# Minibinder mutations against a Streptomyces tRNA-specific adenosine deaminase

The target is a tRNA-specific adenosine deaminase from Streptomyces.

Target sequence: MTGHPSALPQPWHLPFELAWEALRAGSRPVGAVLVDAGGRVVAAGRNRSEETTAPPGQLAGTAIAHAEVNALAQLPTGTRADDGHGLRLYTTLEPCLLCSGALIHSHVRHVVYAAADPMWRGVENVPGVGGLIAERWARREGPVGGPLAAFSRLLMDTWTMARAAAVPTAPGPGLLDAPTVHAAYAALLPHL

Starting binder: MAEVTPEEVRAFKKAAFEVFKDSEEIPEKYKSAKTPEELPEKYQKMYRELVKLMLIFKAKSKRE

A model of the two together, with the target as the first chain:
């Protein structure tokens, strides 16, 4: 079976594999990897907020069990990535405020994200407050756009719609406000 | 779901197209498109890559 003529550009295959796993497990479909200057994945994490177990050193079953946190939590105290040869975080979705803070504390100075997250619009302005926040704010490269952004958005919107139907207290659909978009995702959901 | 039928694949591709054309990657003037062939080639290629990505991960899930 030679039926897969292309793989995702490196390093995007693993983050999206993790996002897909999260979707099927019922958690927000976000995946993230830390990559060193040589291009090697040194840690990987995914959202586990709706699950009860996680590998050692990662979080599950809590609102802060984000993909980025679970990847960054694997870095030992004293790890540094601050001279252009250090670690980069690749994540399928734009880091929220929580994950931006985790980047600051982890000294990871570069994050690349596939899709924007309109829910957290404005987080890019946080370094405007100055001080150490501005000095340590990770350089943000994104959205990468194209099929990667489309895939990331599709995963997130599918999860949001499925959760809104299943959990009475869940947040609303956000990006899925139009009925025709809801119908498209509902038709797609059984295939995921 | 042991098997995906041809009908399910067609429905899947149609739904994926509707989501794709409404993404920020597609200029507003193309959001009324009914089929991928109505888009410029670069966006048709993006759509085909999206479908390939989804099928790859769907196949992996079936093996697990």

All structures and effects described here come from computational prediction, not measurement.

## Design 1: S61D

Q: What does S61D do in the binder's second helix?

A: Predicted affinity falls. Ser61 hydrogen-bonds to target Trp20 and touches Arg24. The aspartate variant cannot be placed reliably, so its contacts are unknown. The starting binder remains the current lead.

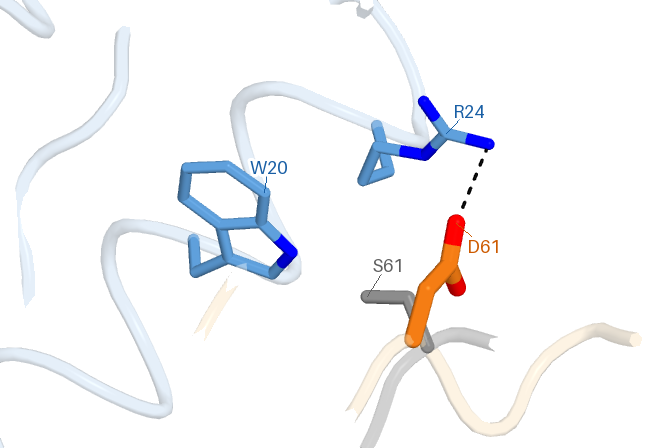
S61D beside target Trp20 and Arg24, with the old side chain gray, the new one orange and target residues blue. Dashes in these pictures mark polar contacts in a single prediction; the discussion ignores those that don't recur across predictions.

## Design 2: E49I

Q: How does E49I, also in the second helix, fare?

A: Predicted binding is far weaker. Glu49 rests against target Pro147. A branched hydrophobic side chain may fit poorly there, but no trustworthy pose confirms this. Glu49 stays.

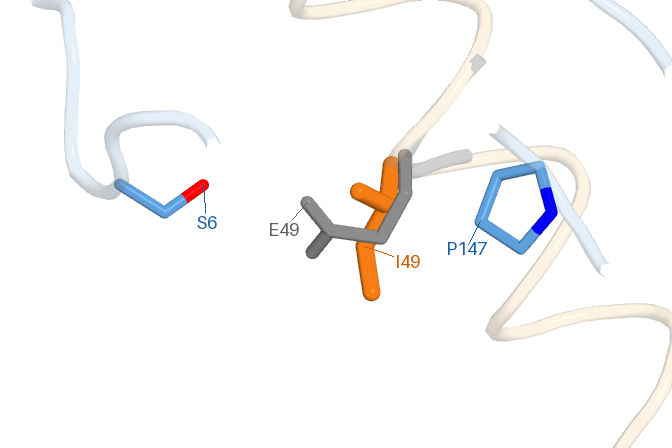
E49I laid onto the earlier pose, near target Ser6 and Pro147.

## Design 3: K58Q

Q: What if K58Q removes a charge from the second helix?

A: The mutation is predicted to be harmful. Lys58 contacts target Trp20 and His191, hydrogen-bonding to the latter's backbone. Glutamine may lack the reach, though its placement is uncertain. Lys58 is retained.

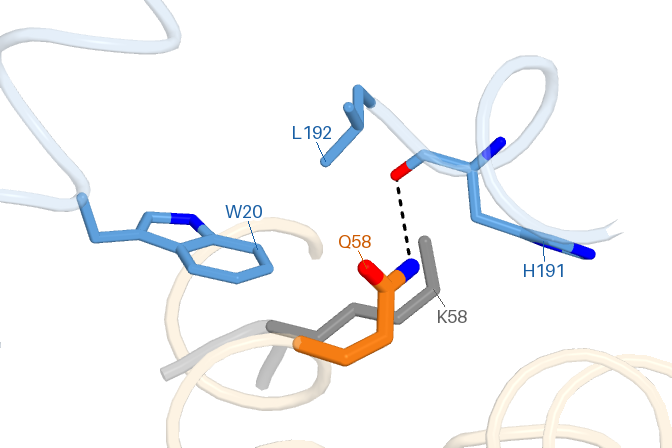
K58Q with target Trp20, His191 and Leu192.

## Design 4: M46F

Q: What happens when M46F adds a ring to the second helix?

A: Predicted affinity rises sharply. Phe46 keeps methionine's contacts with target Gly146 and Pro147 and adds Ala150, suggesting that a broad ring suits these small residues at a helix's start. Binder Leu53 also reaches target Pro147 and Leu148, while binder Ser61 loses its hydrogen bond. This becomes the current lead.

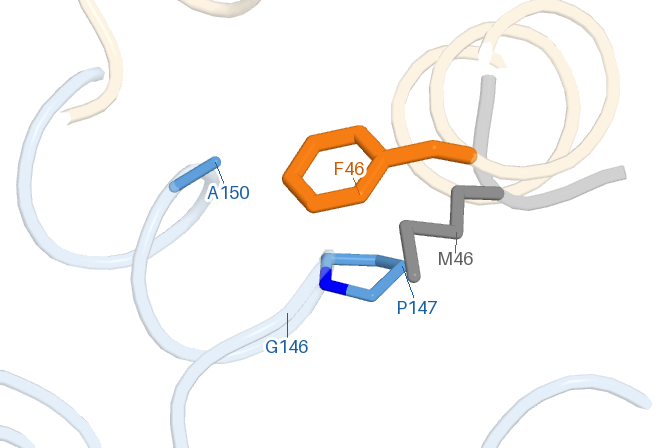
M46F with target Gly146, Pro147 and Ala150.

## Design 5: D22Q

Q: What does D22Q do in the first helix?

A: It brings a predicted loss. Asp22 forms a salt bridge with target Arg153, whereas neutral Gln22 lies against target Val181, probably a poor exchange. Binder Lys14 and Glu18 also lose contacts. The current lead stands.

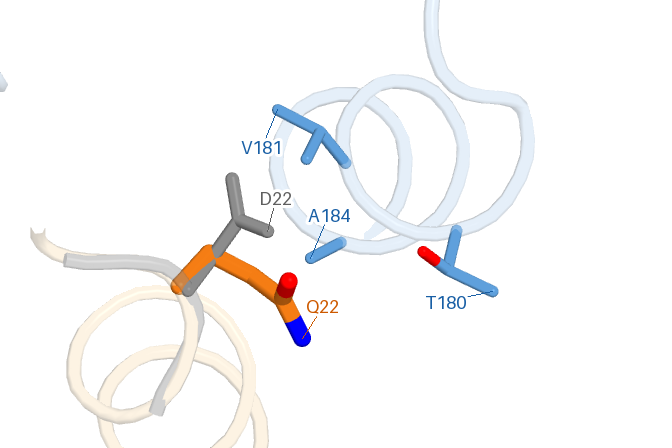
D22Q near target Thr180, Val181 and Ala184, with the old binder laid onto the new pose.

## Design 6: F12I

Q: How does shrinking a first-helix side chain with F12I turn out?

A: Predicted binding is stronger. Phe12 touches target Leu188 and Leu192; Ile12 meets Ala187 and Leu188, and the binder shifts. Binder Ala15 trades target Leu188 for Ala184, and binder Asp22 approaches the like-charged target Asp177. The smaller side chain may allow better overall seating. F12I is carried forward.

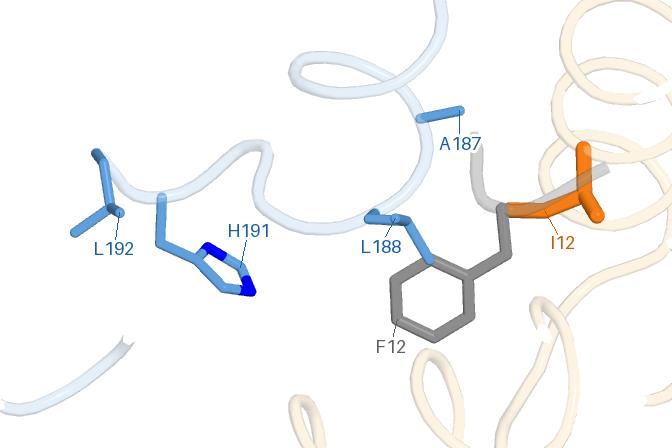
F12I with target Ala187, Leu188, His191 and Leu192.

## Design 7: F57W

Q: What if F57W enlarges a second-helix ring?

A: The predicted loss is large. Phe57 sits among target Leu8, Phe16, Glu17, Trp20 and Phe151. Trp57 keeps all but Glu17, which now forms a salt bridge with binder Lys60. Tryptophan may crowd the pocket, although the contacts hardly explain so large a drop. Phe57 stays.

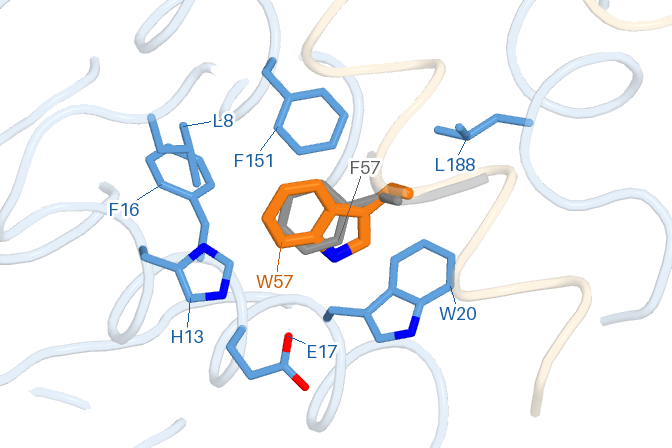
F57W among target Leu8, Phe16, Glu17, Trp20 and Phe151.

## Design 8: K45E

Q: What follows from reversing a second-helix charge with K45E?

A: Predicted affinity is about unchanged. Neither side chain contacts the target consistently, which probably explains the tolerance. The mutation is not kept.

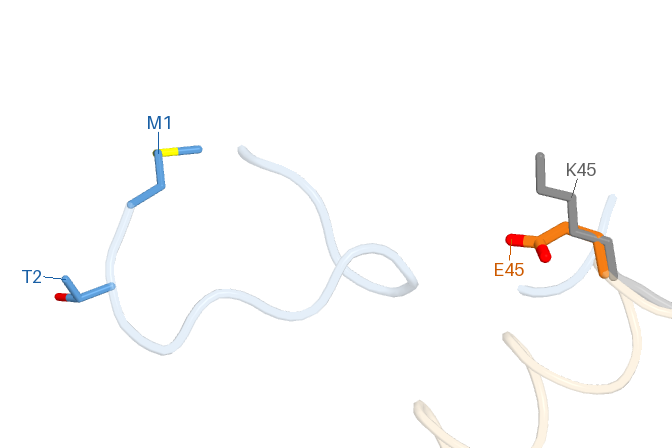
K45E with target Met1 and Thr2.

## Design 9: I56F

Q: How does I56F fare in the second helix?

A: It is predicted to be harmless, without clear benefit. Ile56 touches Ala7 in the target's N-terminal loop, while Phe56 reaches target His4 and Pro5. Binder Glu49 gains hydrogen bonds to that loop, yet the current lead stands.

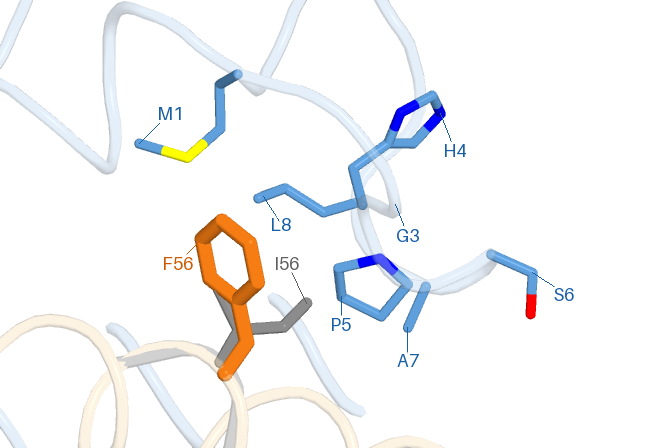
I56F beside target His4, Pro5 and Ala7.

## Design 10: I56L

Q: What about I56L at the same position?

A: Predicted binding stays about level. Contact moves from target Ala7 to Leu8, apparently an even hydrophobic trade. Ile56 remains.

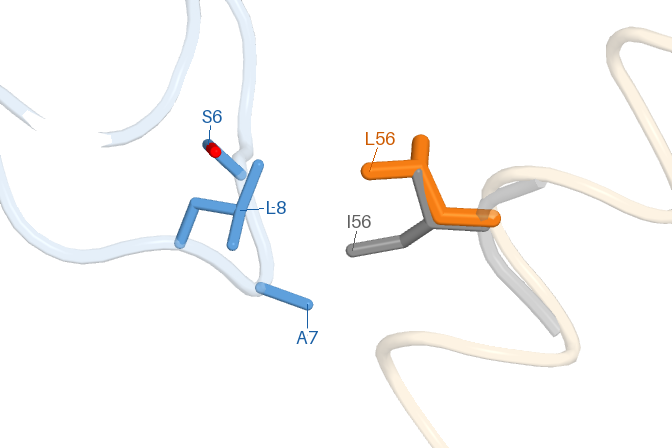
I56L with target Ser6, Ala7 and Leu8.

## Design 11: D22Q and E49G

Q: What do D22Q and E49G, one in each helix, do together?

A: They give a predicted gain and form the current lead. Asp22 hydrogen-bonds to target Thr180 but sits near negative Asp177. Gln22 keeps that bond, touches target Leu176 and hydrogen-bonds to Asp177's side chain and backbone. Gly49 gives up most of the contact with target Pro147.

Unlike in design 5, glutamine may now relieve repulsion introduced by the shifted pose. Neither mutation is tested alone in this background, so the credit cannot be assigned.

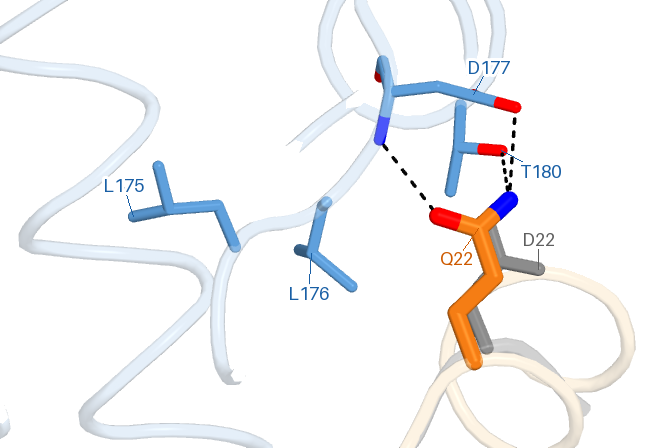
D22Q with target Leu175, Leu176, Asp177 and Thr180.

## Design 12: K52L and E64W

Q: How do K52L in the second helix and E64W at the binder's tail combine?

A: Predicted affinity falls. Either residue 52 only grazes target Ala7. Glu64 hydrogen-bonds to target Trp20 and forms a salt bridge with Arg24, whereas Trp64 finds no lasting partner. Losing these polar contacts is a plausible cause, though not an isolated one. Both mutations are dropped.

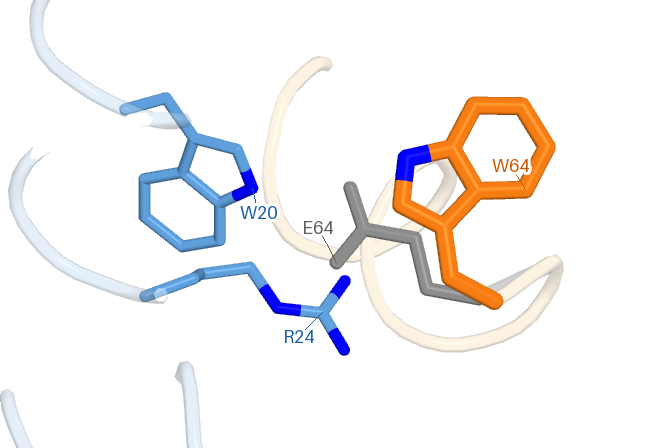
E64W with target Trp20 and Arg24.

## Design 13: F46L and L50F

Q: What if F46L and L50F move a ring one turn along the second helix?

A: The pair is predicted to be harmful. Leu46 loses target Ala150 and only brushes Gly146 and Pro147. Phe50 retains target Ala150 and Phe151 and adds Pro147, but seemingly cannot substitute for the original arrangement. The current lead stands.

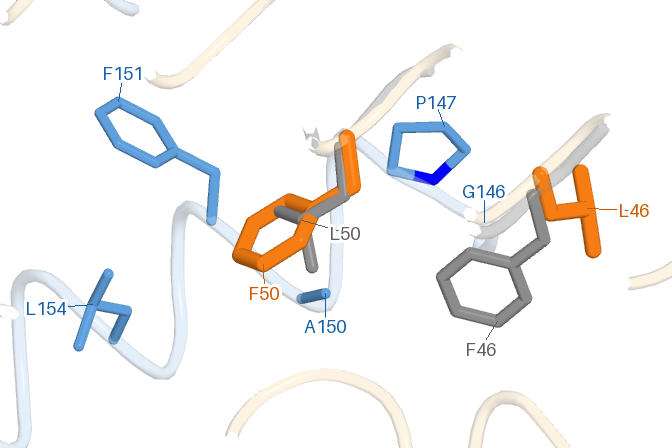
F46L and L50F with target Gly146, Pro147, Ala150 and Phe151.

## Design 14: S61A

Q: What does removing a second-helix hydroxyl with S61A do?

A: Predicted affinity hardly moves. Ser61 now touches target Trp20 and hydrogen-bonds to the Leu188 backbone; Ala61 makes only faint contacts. The bond appears dispensable, so design 1 may reflect aspartate's charge or size. Ser61 stays.

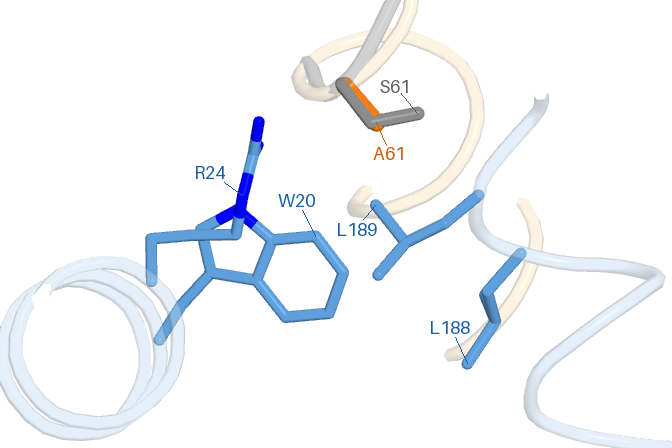
S61A with target Trp20, Arg24, Leu188 and Leu189.

## Design 15: I56K

Q: What happens when I56K adds a charge to the second helix?

A: The predicted effect is neutral. Lys56 exchanges target Ala7 for Leu8, and both it and binder Lys60 form salt bridges with target Glu17. Exposure to water may limit their value. The mutation is not kept.

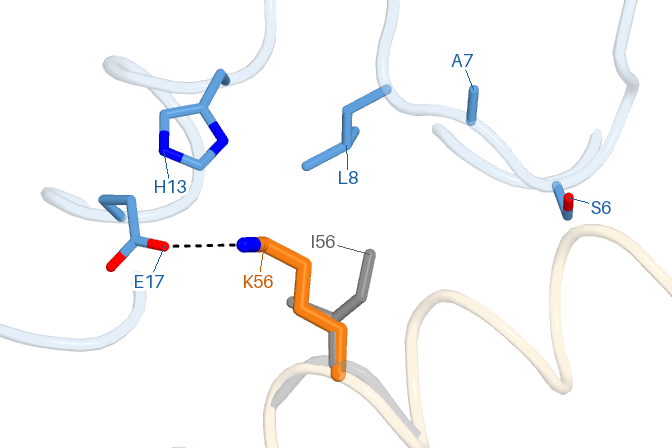
I56K with target Ala7, Leu8 and Glu17.

## What the target wants from a binder

Design 11 is the best overall. It carries F12I, D22Q, M46F and E49G, and its predicted binding is far stronger than the starting binder's.

Final binder: MAEVTPEEVRAIKKAAFEVFKQSEEIPEKYKSAKTPEELPEKYQKFYRGLVKLMLIFKAKSKRE

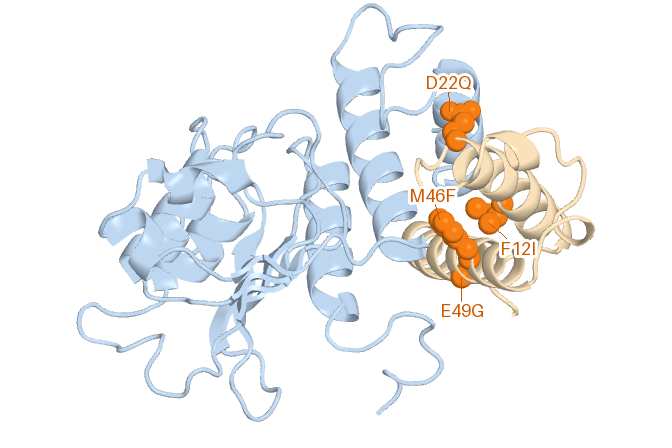
The final complex, with the target pale blue, the binder pale orange and mutated side chains as orange spheres.

The predictions favor a hydrophobic binder face, with Leu50, Leu53, Met54 and Phe57 around target Phe151. They prefer phenylalanine to methionine at binder position 46, over target Gly146, Pro147 and Ala150, and compact isoleucine at binder position 12, against target Ala187 and Leu188.

Around this core, they favor binder Lys58 and, on evidence from paired mutations, neutral Gln22 beside target Asp177 (together with binder Gly49) and acidic Glu64 beside target Arg24. Binder positions 45 and 56 tolerate the substitutions tried, and position 61 accepts serine or alanine.

The predictions argue against binder Trp57, Ile49, Asp61 and Gln58, and against moving the ring from position 46 to 50. Added contacts alone do not ensure a predicted gain.